Client: My target is a DUF2158 domain-containing protein from Pseudomonadota: MNSSNLSTTDNTRPTAAFMRPGDRAKARVTGGVEFRAGDGPMIRIEPDYALELERAEMSMVVSWQEEGHPMNAAVPLVQFEEFVADGRIVIDA

The starting design is an 85-residue minibinder: PPLTIHQKKFYNLVGIIDHVRGELDEGLAPLSEIKSKFNILEAKFKAFEAEIPKLSEEGKRRVREAYEMAKEKLEELERKIEAAQ

In silico complex, binder last:
Amino acid sequence: MNSSNLSTTDNTRPTAAFMRPGDRAKARVTGGVEFRAGDGPMIRIEPDYALELERAEMSMVVSWQEEGHPMNAAVPLVQFEEFVADGRIVIDA
Amino acid sequence: PPLTIHQKKFYNLVGIIDHVRGELDEGLAPLSEIKSKFNILEAKFKAFEAEIPKLSEEGKRRVREAYEMAKEKLEELERKIEAAQ
């Protein structure tokens, strides 16, 4: 039984490509991610945060709790999809 | 040095404001939706601003640039919304 290497289970995981503007989902950060917050500095989200996602037209709005503080940010959609493809963010079903 | 949590709050807000401005500039959402998003961002900005007096003197000093950038971006978005009416 070779259930490990040719798995099609990744084909059933949600990606950002299946989310329309206004869609919501949950995700987890499994590897740290960095992105630039507008004209500001790079922002990093460490592993193990649970994310709430809301798809916008050209970005993914992500929300999390950091040390009891509600946080949110807009991640450019292309960059968000790269994080998912790299396995740094895992979108829940 | 690592950003403080309050610096992150304001810088993250800058990013969201820039996103909403892009939606306005590109006609990707109706003006009423843009106004609704602006009101939410303004409320968040005011809530974060209200936390500043409770910070240490170093915390206040460190957050100043992020605060001023978010304030400027929010005011610019407000002006663009008014011009679009």

How does it sit on the target?

Consultant: All the structures and binding effects we discuss are computed predictions, with nothing measured at the bench. The binder lies mainly along its first helix. Its Ile5, Lys8 and Lys9 gather around target Met71, with Lys8 forming a salt bridge to target Glu66. Farther along, its Asn12, Ile16 and His19 follow the target strand from Asn72 to Ala74. Binder Leu28, in a loop, rests on target Glu57 and Met58, while Met69 and Lys73 of the third helix meet target Asp39.

Client: Call the best design at each step the parent sequence. What does phenylalanine in place of Leu28 do?

Consultant: It performs about the same in silico, so the parent sequence stays. The ring lies against target Glu57 and Met58 just as leucine does, suggesting that this spot accepts extra bulk without rewarding it.

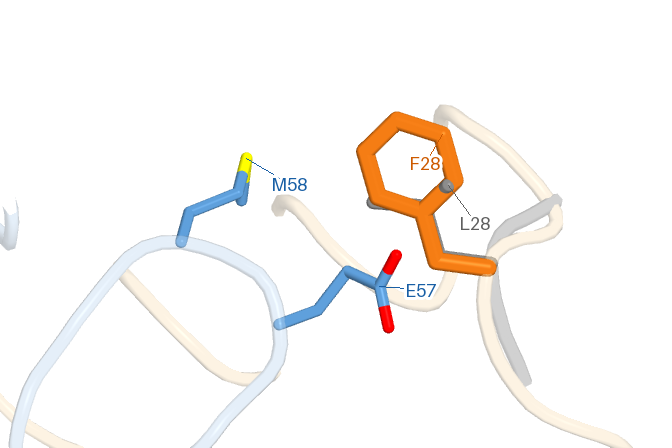
Phenylalanine (orange) in place of binder Leu28 (gray), beside target Glu57 and Met58 (blue). Only one of the repeated predictions is pictured each time, with dashes for its possible hydrogen bonds; the text goes by what most predictions agree on, which may be fewer bonds.

Client: What about tyrosine in place of Asn12, with glycine in place of Met69?

Consultant: That pair is expected to be a much weaker binder. Tyrosine reaches target Ile43, Trp64 and Met71 but gives up asparagine's hydrogen bond to the target Asn72 backbone. Glycine loses the contact with target Asp39 and may loosen the third helix. Either edit could be responsible.

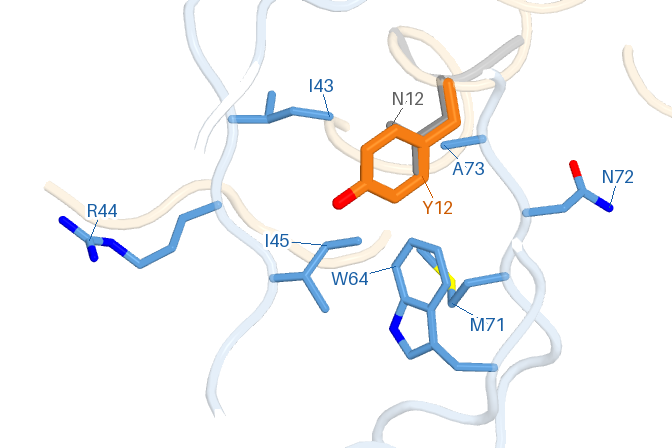
Tyrosine in place of binder Asn12, among target Ile43, Trp64, Met71, Asn72 and Ala73.

Client: And isoleucine in place of His19?

Consultant: Predicted binding is essentially unchanged, and the edit is left behind. Isoleucine still touches target Ser59 and Ala74, without histidine's hydrogen bond to Ser59 or its contact with Ala56. Binder Ile5 also picks up target Glu67. Nonpolar packing may make up for the missing bond.

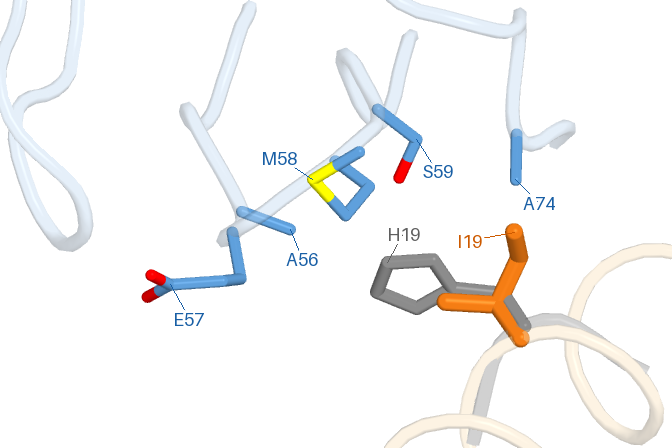
Isoleucine in place of binder His19, near target Ala56, Ser59 and Ala74.

Client: How does glutamate in place of Ile5 fare, alongside serine in place of Asp18?

Consultant: The variant underperforms badly in silico, and its placement on the target is uncertain. Binder Ile5 normally rests on target Glu66, His69 and Met71, so glutamate could put like charges together. Serine removes a different like-charge pairing, with target Asp39, but its own effect cannot be separated out.

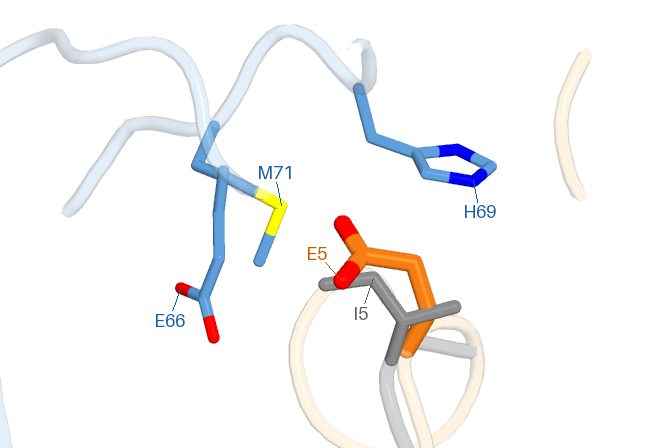
Glutamate in place of binder Ile5, overlaid on the parent sequence's pose by target Glu66, His69 and Met71.

Client: Suppose we have leucine in place of Ile16 and histidine in place of Met69.

Consultant: This outperforms the parent sequence by a wide margin in silico, and both edits carry forward. Leucine keeps target Asn72 and Ala73 and adds Ala74, while binder His69 hydrogen-bonds to target Asp39, which methionine merely touches. Binder Tyr11 loses target Gly40, and Asn12 loses its bond to the target backbone. A better fit along the strand, the new polar contact, or both may outweigh those losses.

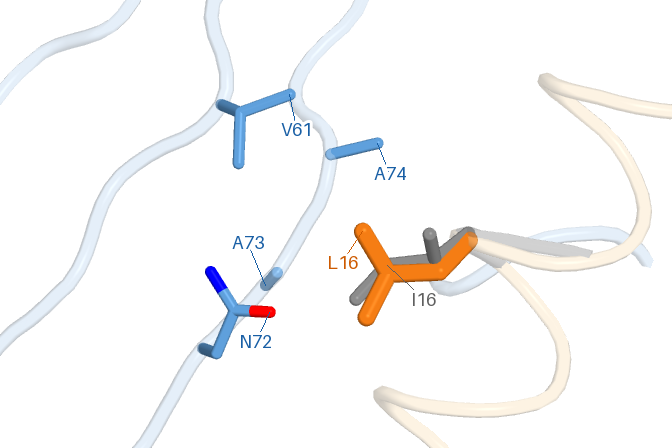
Leucine in place of binder Ile16, with target Val61, Asn72, Ala73 and Ala74.

Client: What follows from tyrosine in place of Lys9 and phenylalanine in place of Leu16?

Consultant: A weaker binder is expected, so neither stays. Tyrosine preserves lysine's hydrogen bond to target His69 and its packing on Met71. Phenylalanine extends to target Val61, and binder Asn12 regains its backbone bond, but His19 no longer packs against target Ser59. The larger rings may shift the helix, though the contacts give no clear cause.

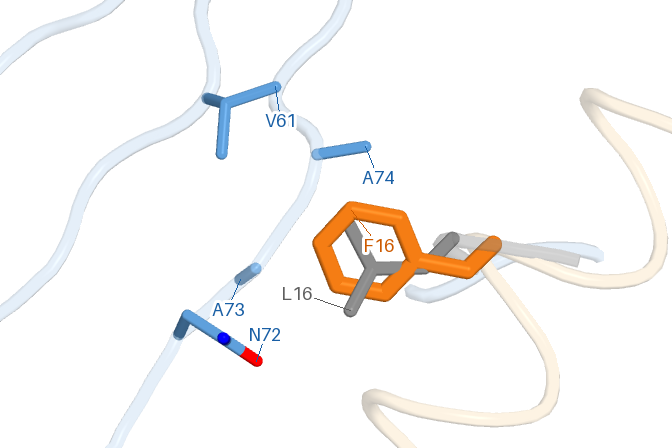
Phenylalanine in place of binder Leu16, facing target Val61 and Asn72 through Ala74.

Client: How about isoleucine in place of Leu3, plus histidine in place of Lys8?

Consultant: Together they underperform severely in silico, with no reliable bound arrangement. Binder Leu3, in the opening loop, only grazes target Pro41, Met42 and Ile43. Lys8 supplies the salt bridge to target Glu66, which a shorter, mostly neutral histidine would struggle to keep. That makes it the likelier cause, though this step does not isolate it.

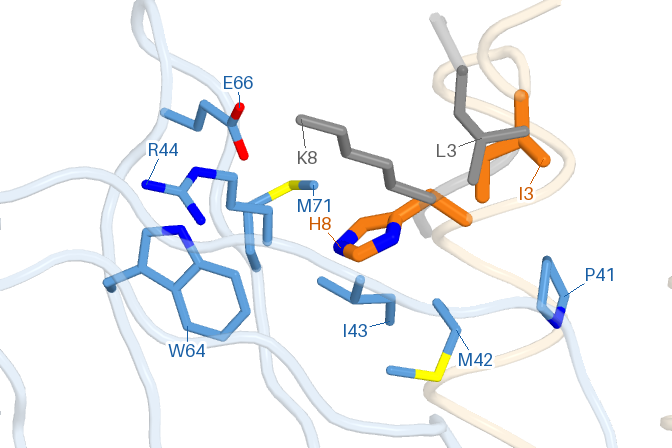
Histidine and isoleucine in place of binder Lys8 and Leu3, near target Pro41, Ile43, Glu66 and Met71.

Client: And leucine in place of Lys8, alone?

Consultant: It is expected to be a far weaker binder, again without a trustworthy pose. Leucine could offer a nonpolar surface to target Met71 but cannot pair with Glu66. I infer that lysine's charge and reach matter here.

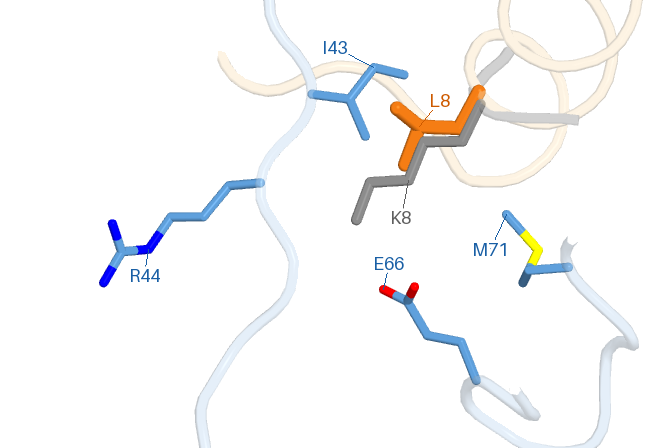
Leucine in place of binder Lys8, beside target Glu66 and Met71.

Client: What happens with threonine in place of Leu3 and tyrosine in place of Leu28?

Consultant: These loop edits underperform in silico. Threonine gives up leucine's faint touch on target Pro41 through Ile43, while tyrosine retains target Glu57 and Met58. Binder His19 also loses its packing against target Ser59. Those small shifts do not reveal which edit is at fault.

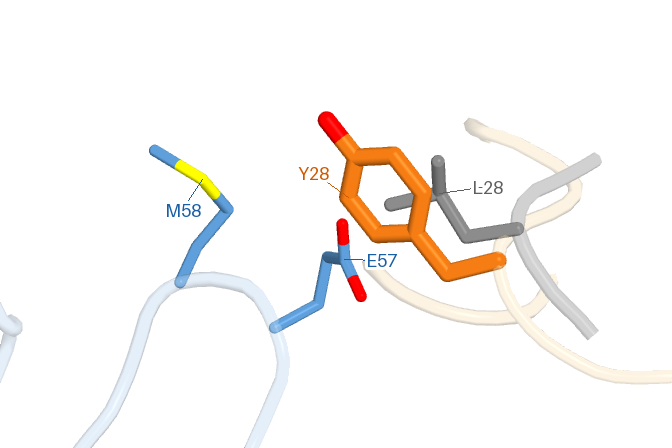
Tyrosine in place of binder Leu28, next to target Glu57 and Met58.

Client: In the first helix, what about methionine in place of Tyr11 and threonine in place of Gly15?

Consultant: The result is expected to be a stronger binder and becomes the parent sequence. Methionine keeps target Pro41 and adds Ile43. Where glycine hardly reaches the target, threonine nestles against its Ala37, Ile43 and Ala74 and hydrogen-bonds to the Ala74 backbone. Binder Val14, Asp18 and Glu26 gain target Pro41, Ala37 and Met58 respectively, although Asp18 leaves target Gly38 and binder His69 loses its bond to Asp39. Together the edits probably fill an underpacked patch.

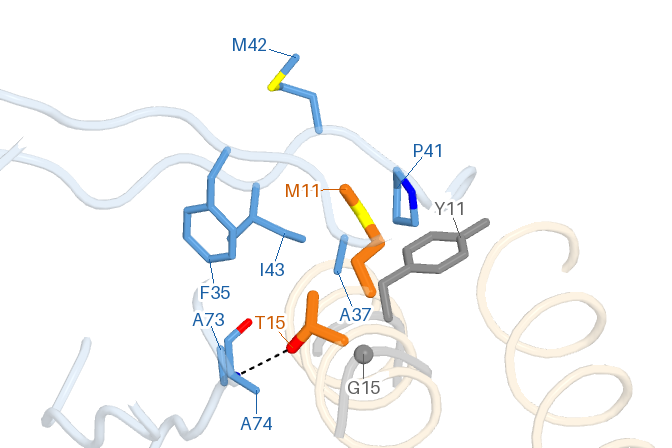
Threonine and methionine in place of binder Gly15 and Tyr11, with target Ala37, Pro41, Ile43 and Ala74.

Client: How does leucine in place of Ile5 compare?

Consultant: It underperforms in silico. Leucine holds on to target His69 and Met71 but misses Glu66, and binder Lys9 loses both its hydrogen bond and its packing with target His69. The two side chains are the same size, so isoleucine's branching seems to suit this cluster.

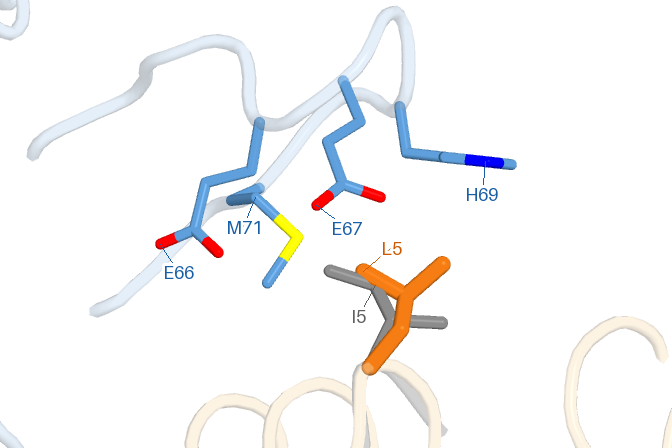
Leucine in place of binder Ile5, by target Glu66, His69 and Met71.

Client: And methionine in place of the binder's His69?

Consultant: Restoring the starting residue is expected to give a weaker binder. Histidine by now only brushes target Gly40 and Pro41. Methionine settles against Gly40, while binder Glu26 loses target Met58. The contacts do not readily explain histidine's advantage, since its bond to target Asp39 is already absent.

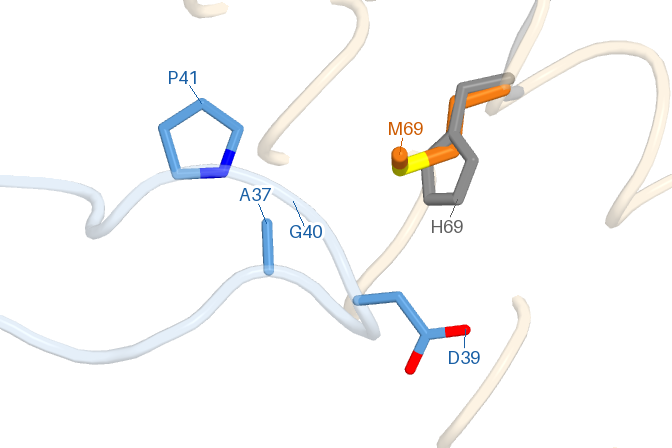
Methionine in place of binder His69, near target Asp39, Gly40 and Pro41.

Client: What of glutamate in place of Lys8, with histidine in place of Asn12?

Consultant: In silico the pair underperforms heavily, leaving no dependable picture of the complex. Glutamate would face target Glu66 with a like charge where lysine makes a salt bridge, consistent with the other Lys8 replacements. Histidine might also crowd the spot where asparagine touches target Ala73.

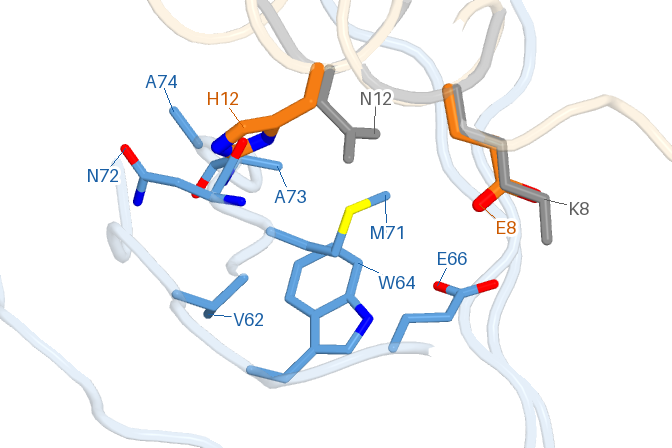
Histidine and glutamate in place of binder Asn12 and Lys8, overlaid on the parent sequence's pose near target Glu66, Met71 and Ala73.

Client: Take arginine in place of both Asn12 and Leu28. What then?

Consultant: Expect a much weaker binder, whose position on the target is unresolved. Arginine may be too long for asparagine's place against target Ala73, echoing the tyrosine and histidine variants there, but each of those steps includes a second edit. Here, leucine's packing on target Glu57 and Met58 is also at stake.

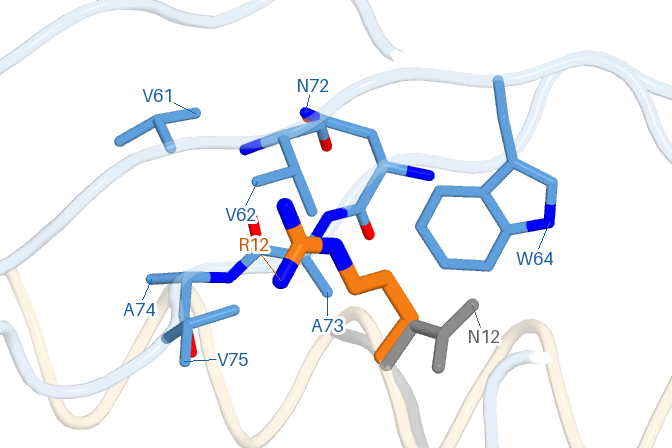
Arginine in place of binder Asn12, overlaid on the parent sequence's pose by target Trp64, Asn72 and Ala73.

Client: How do tyrosine in place of Glu26 and arginine in place of binder His69 do?

Consultant: They underperform markedly in silico, even though arginine forms a salt bridge with target Asp39 and tyrosine, late in the first helix, keeps target Met58. Binder Asp18 loses its packing on target Ala37, and His19 on target Ser59. Accommodating the larger side chains may disturb the middle of the interface.

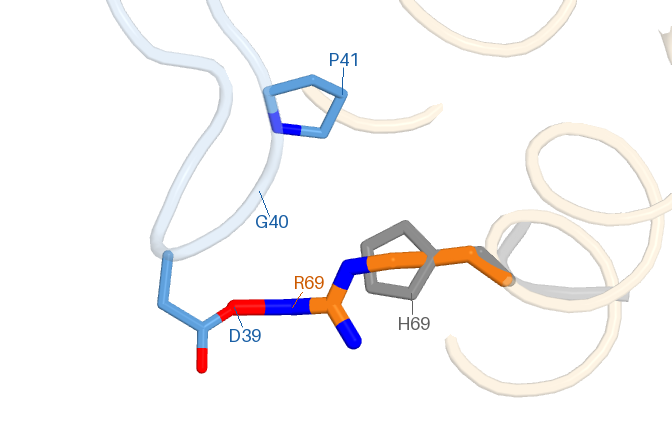
Arginine in place of binder His69, with target Asp39, Gly40 and Pro41.

Client: What about valine in place of Met11 and methionine in place of Glu23?

Consultant: A far weaker binder is expected. Valine still meets target Pro41 and Ile43, but binder Val14 comes away from Pro41 and Asp18 from target Ala37. Methionine finds no lasting partner where glutamate skims target Ala56. A short, branched valine may seat the first helix less well, although the blame could be shared.

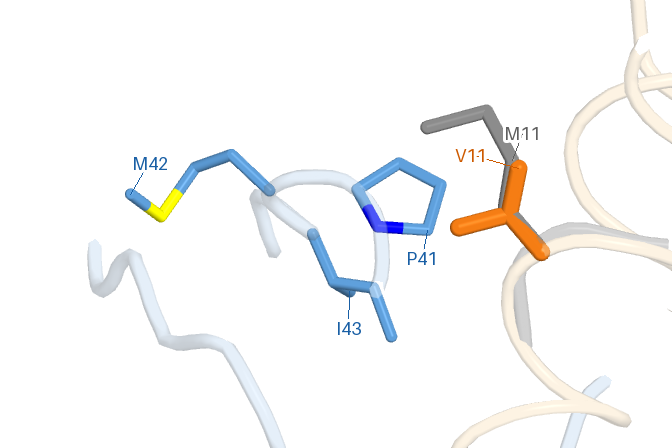
Valine in place of binder Met11, beside target Pro41, Met42 and Ile43.

Client: And aspartate in place of His19?

Consultant: This edit outperforms in silico and joins the parent sequence. Aspartate keeps the hydrogen bond to target Ser59 and the contact with Ala74, while shedding histidine's packing on Ser59. Binder Glu23 now reaches target Glu57, and Asp18 leaves target Ala37. Since isoleucine breaks even here in an earlier parent sequence, the bond looks dispensable, but a compact carboxylate may make a more useful one.

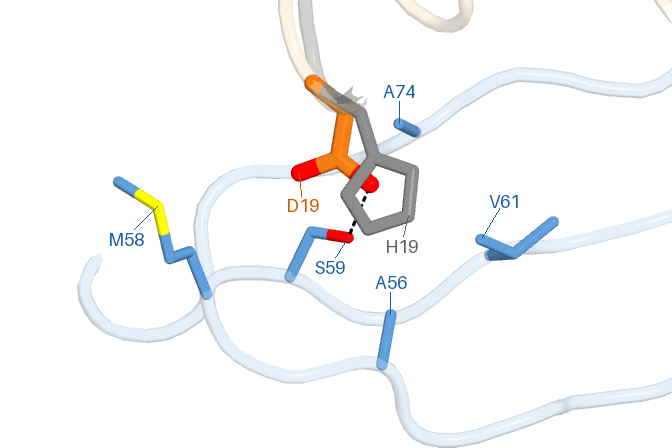
Aspartate in place of binder His19, near target Ala56, Ser59 and Ala74.

Client: What comes of alanine in place of Val14 and histidine in place of Lys44?

Consultant: The combination underperforms in silico and is set aside. Alanine falls short of target Pro41, and histidine, in the second helix, drops lysine's glancing contact with target Asn72. Binder Leu16 gains target Val61, but Thr15 loses target Ile43. Thinner packing around Pro41 and Ile43 is a plausible cause.

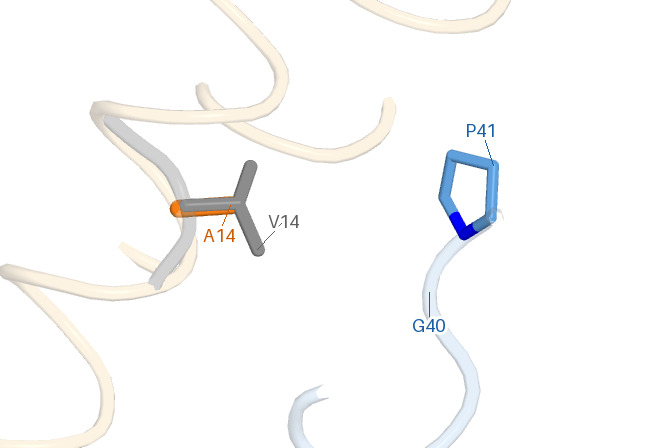
Alanine in place of binder Val14, next to target Gly40 and Pro41.

Client: Which design ranks highest overall?

Consultant: The one carrying Met11, Thr15, Leu16, Asp19 and His69, which is expected to be a much stronger binder than the start and has a confidently predicted interface: PPLTIHQKKFMNLVTLIDDVRGELDEGLAPLSEIKSKFNILEAKFKAFEAEIPKLSEEGKRRVREAYEHAKEKLEELERKIEAAQ

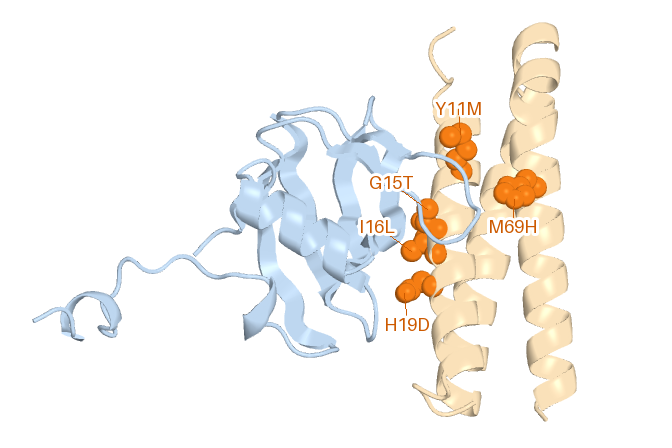
The whole final complex, with the target pale blue, the binder pale orange and side chains that differ from the start as orange spheres.

Client: So what does this target want from a binder?

Consultant: The predictions favor an interface carried by the first helix. At one end, they want lysine at position 8 for target Glu66, with isoleucine at 5 beside it. In the middle, they favor Met11, Val14, Thr15 and Leu16 as a group, giving moderately sized packing against target Pro41, Ile43 and Ala74, plus threonine's bond to the backbone. Position 19 does best with a small hydrogen-bond acceptor for target Ser59. Outside that helix, binder position 28 accepts leucine or phenylalanine, histidine is preferred to methionine at 69, and Lys73 keeps a salt bridge to target Asp39.

They argue most clearly against replacing binder Lys8. More tentatively, because the evidence comes from paired edits, they discourage an acid at position 5, bulky residues at 12, and shorter side chains at 11 or 14.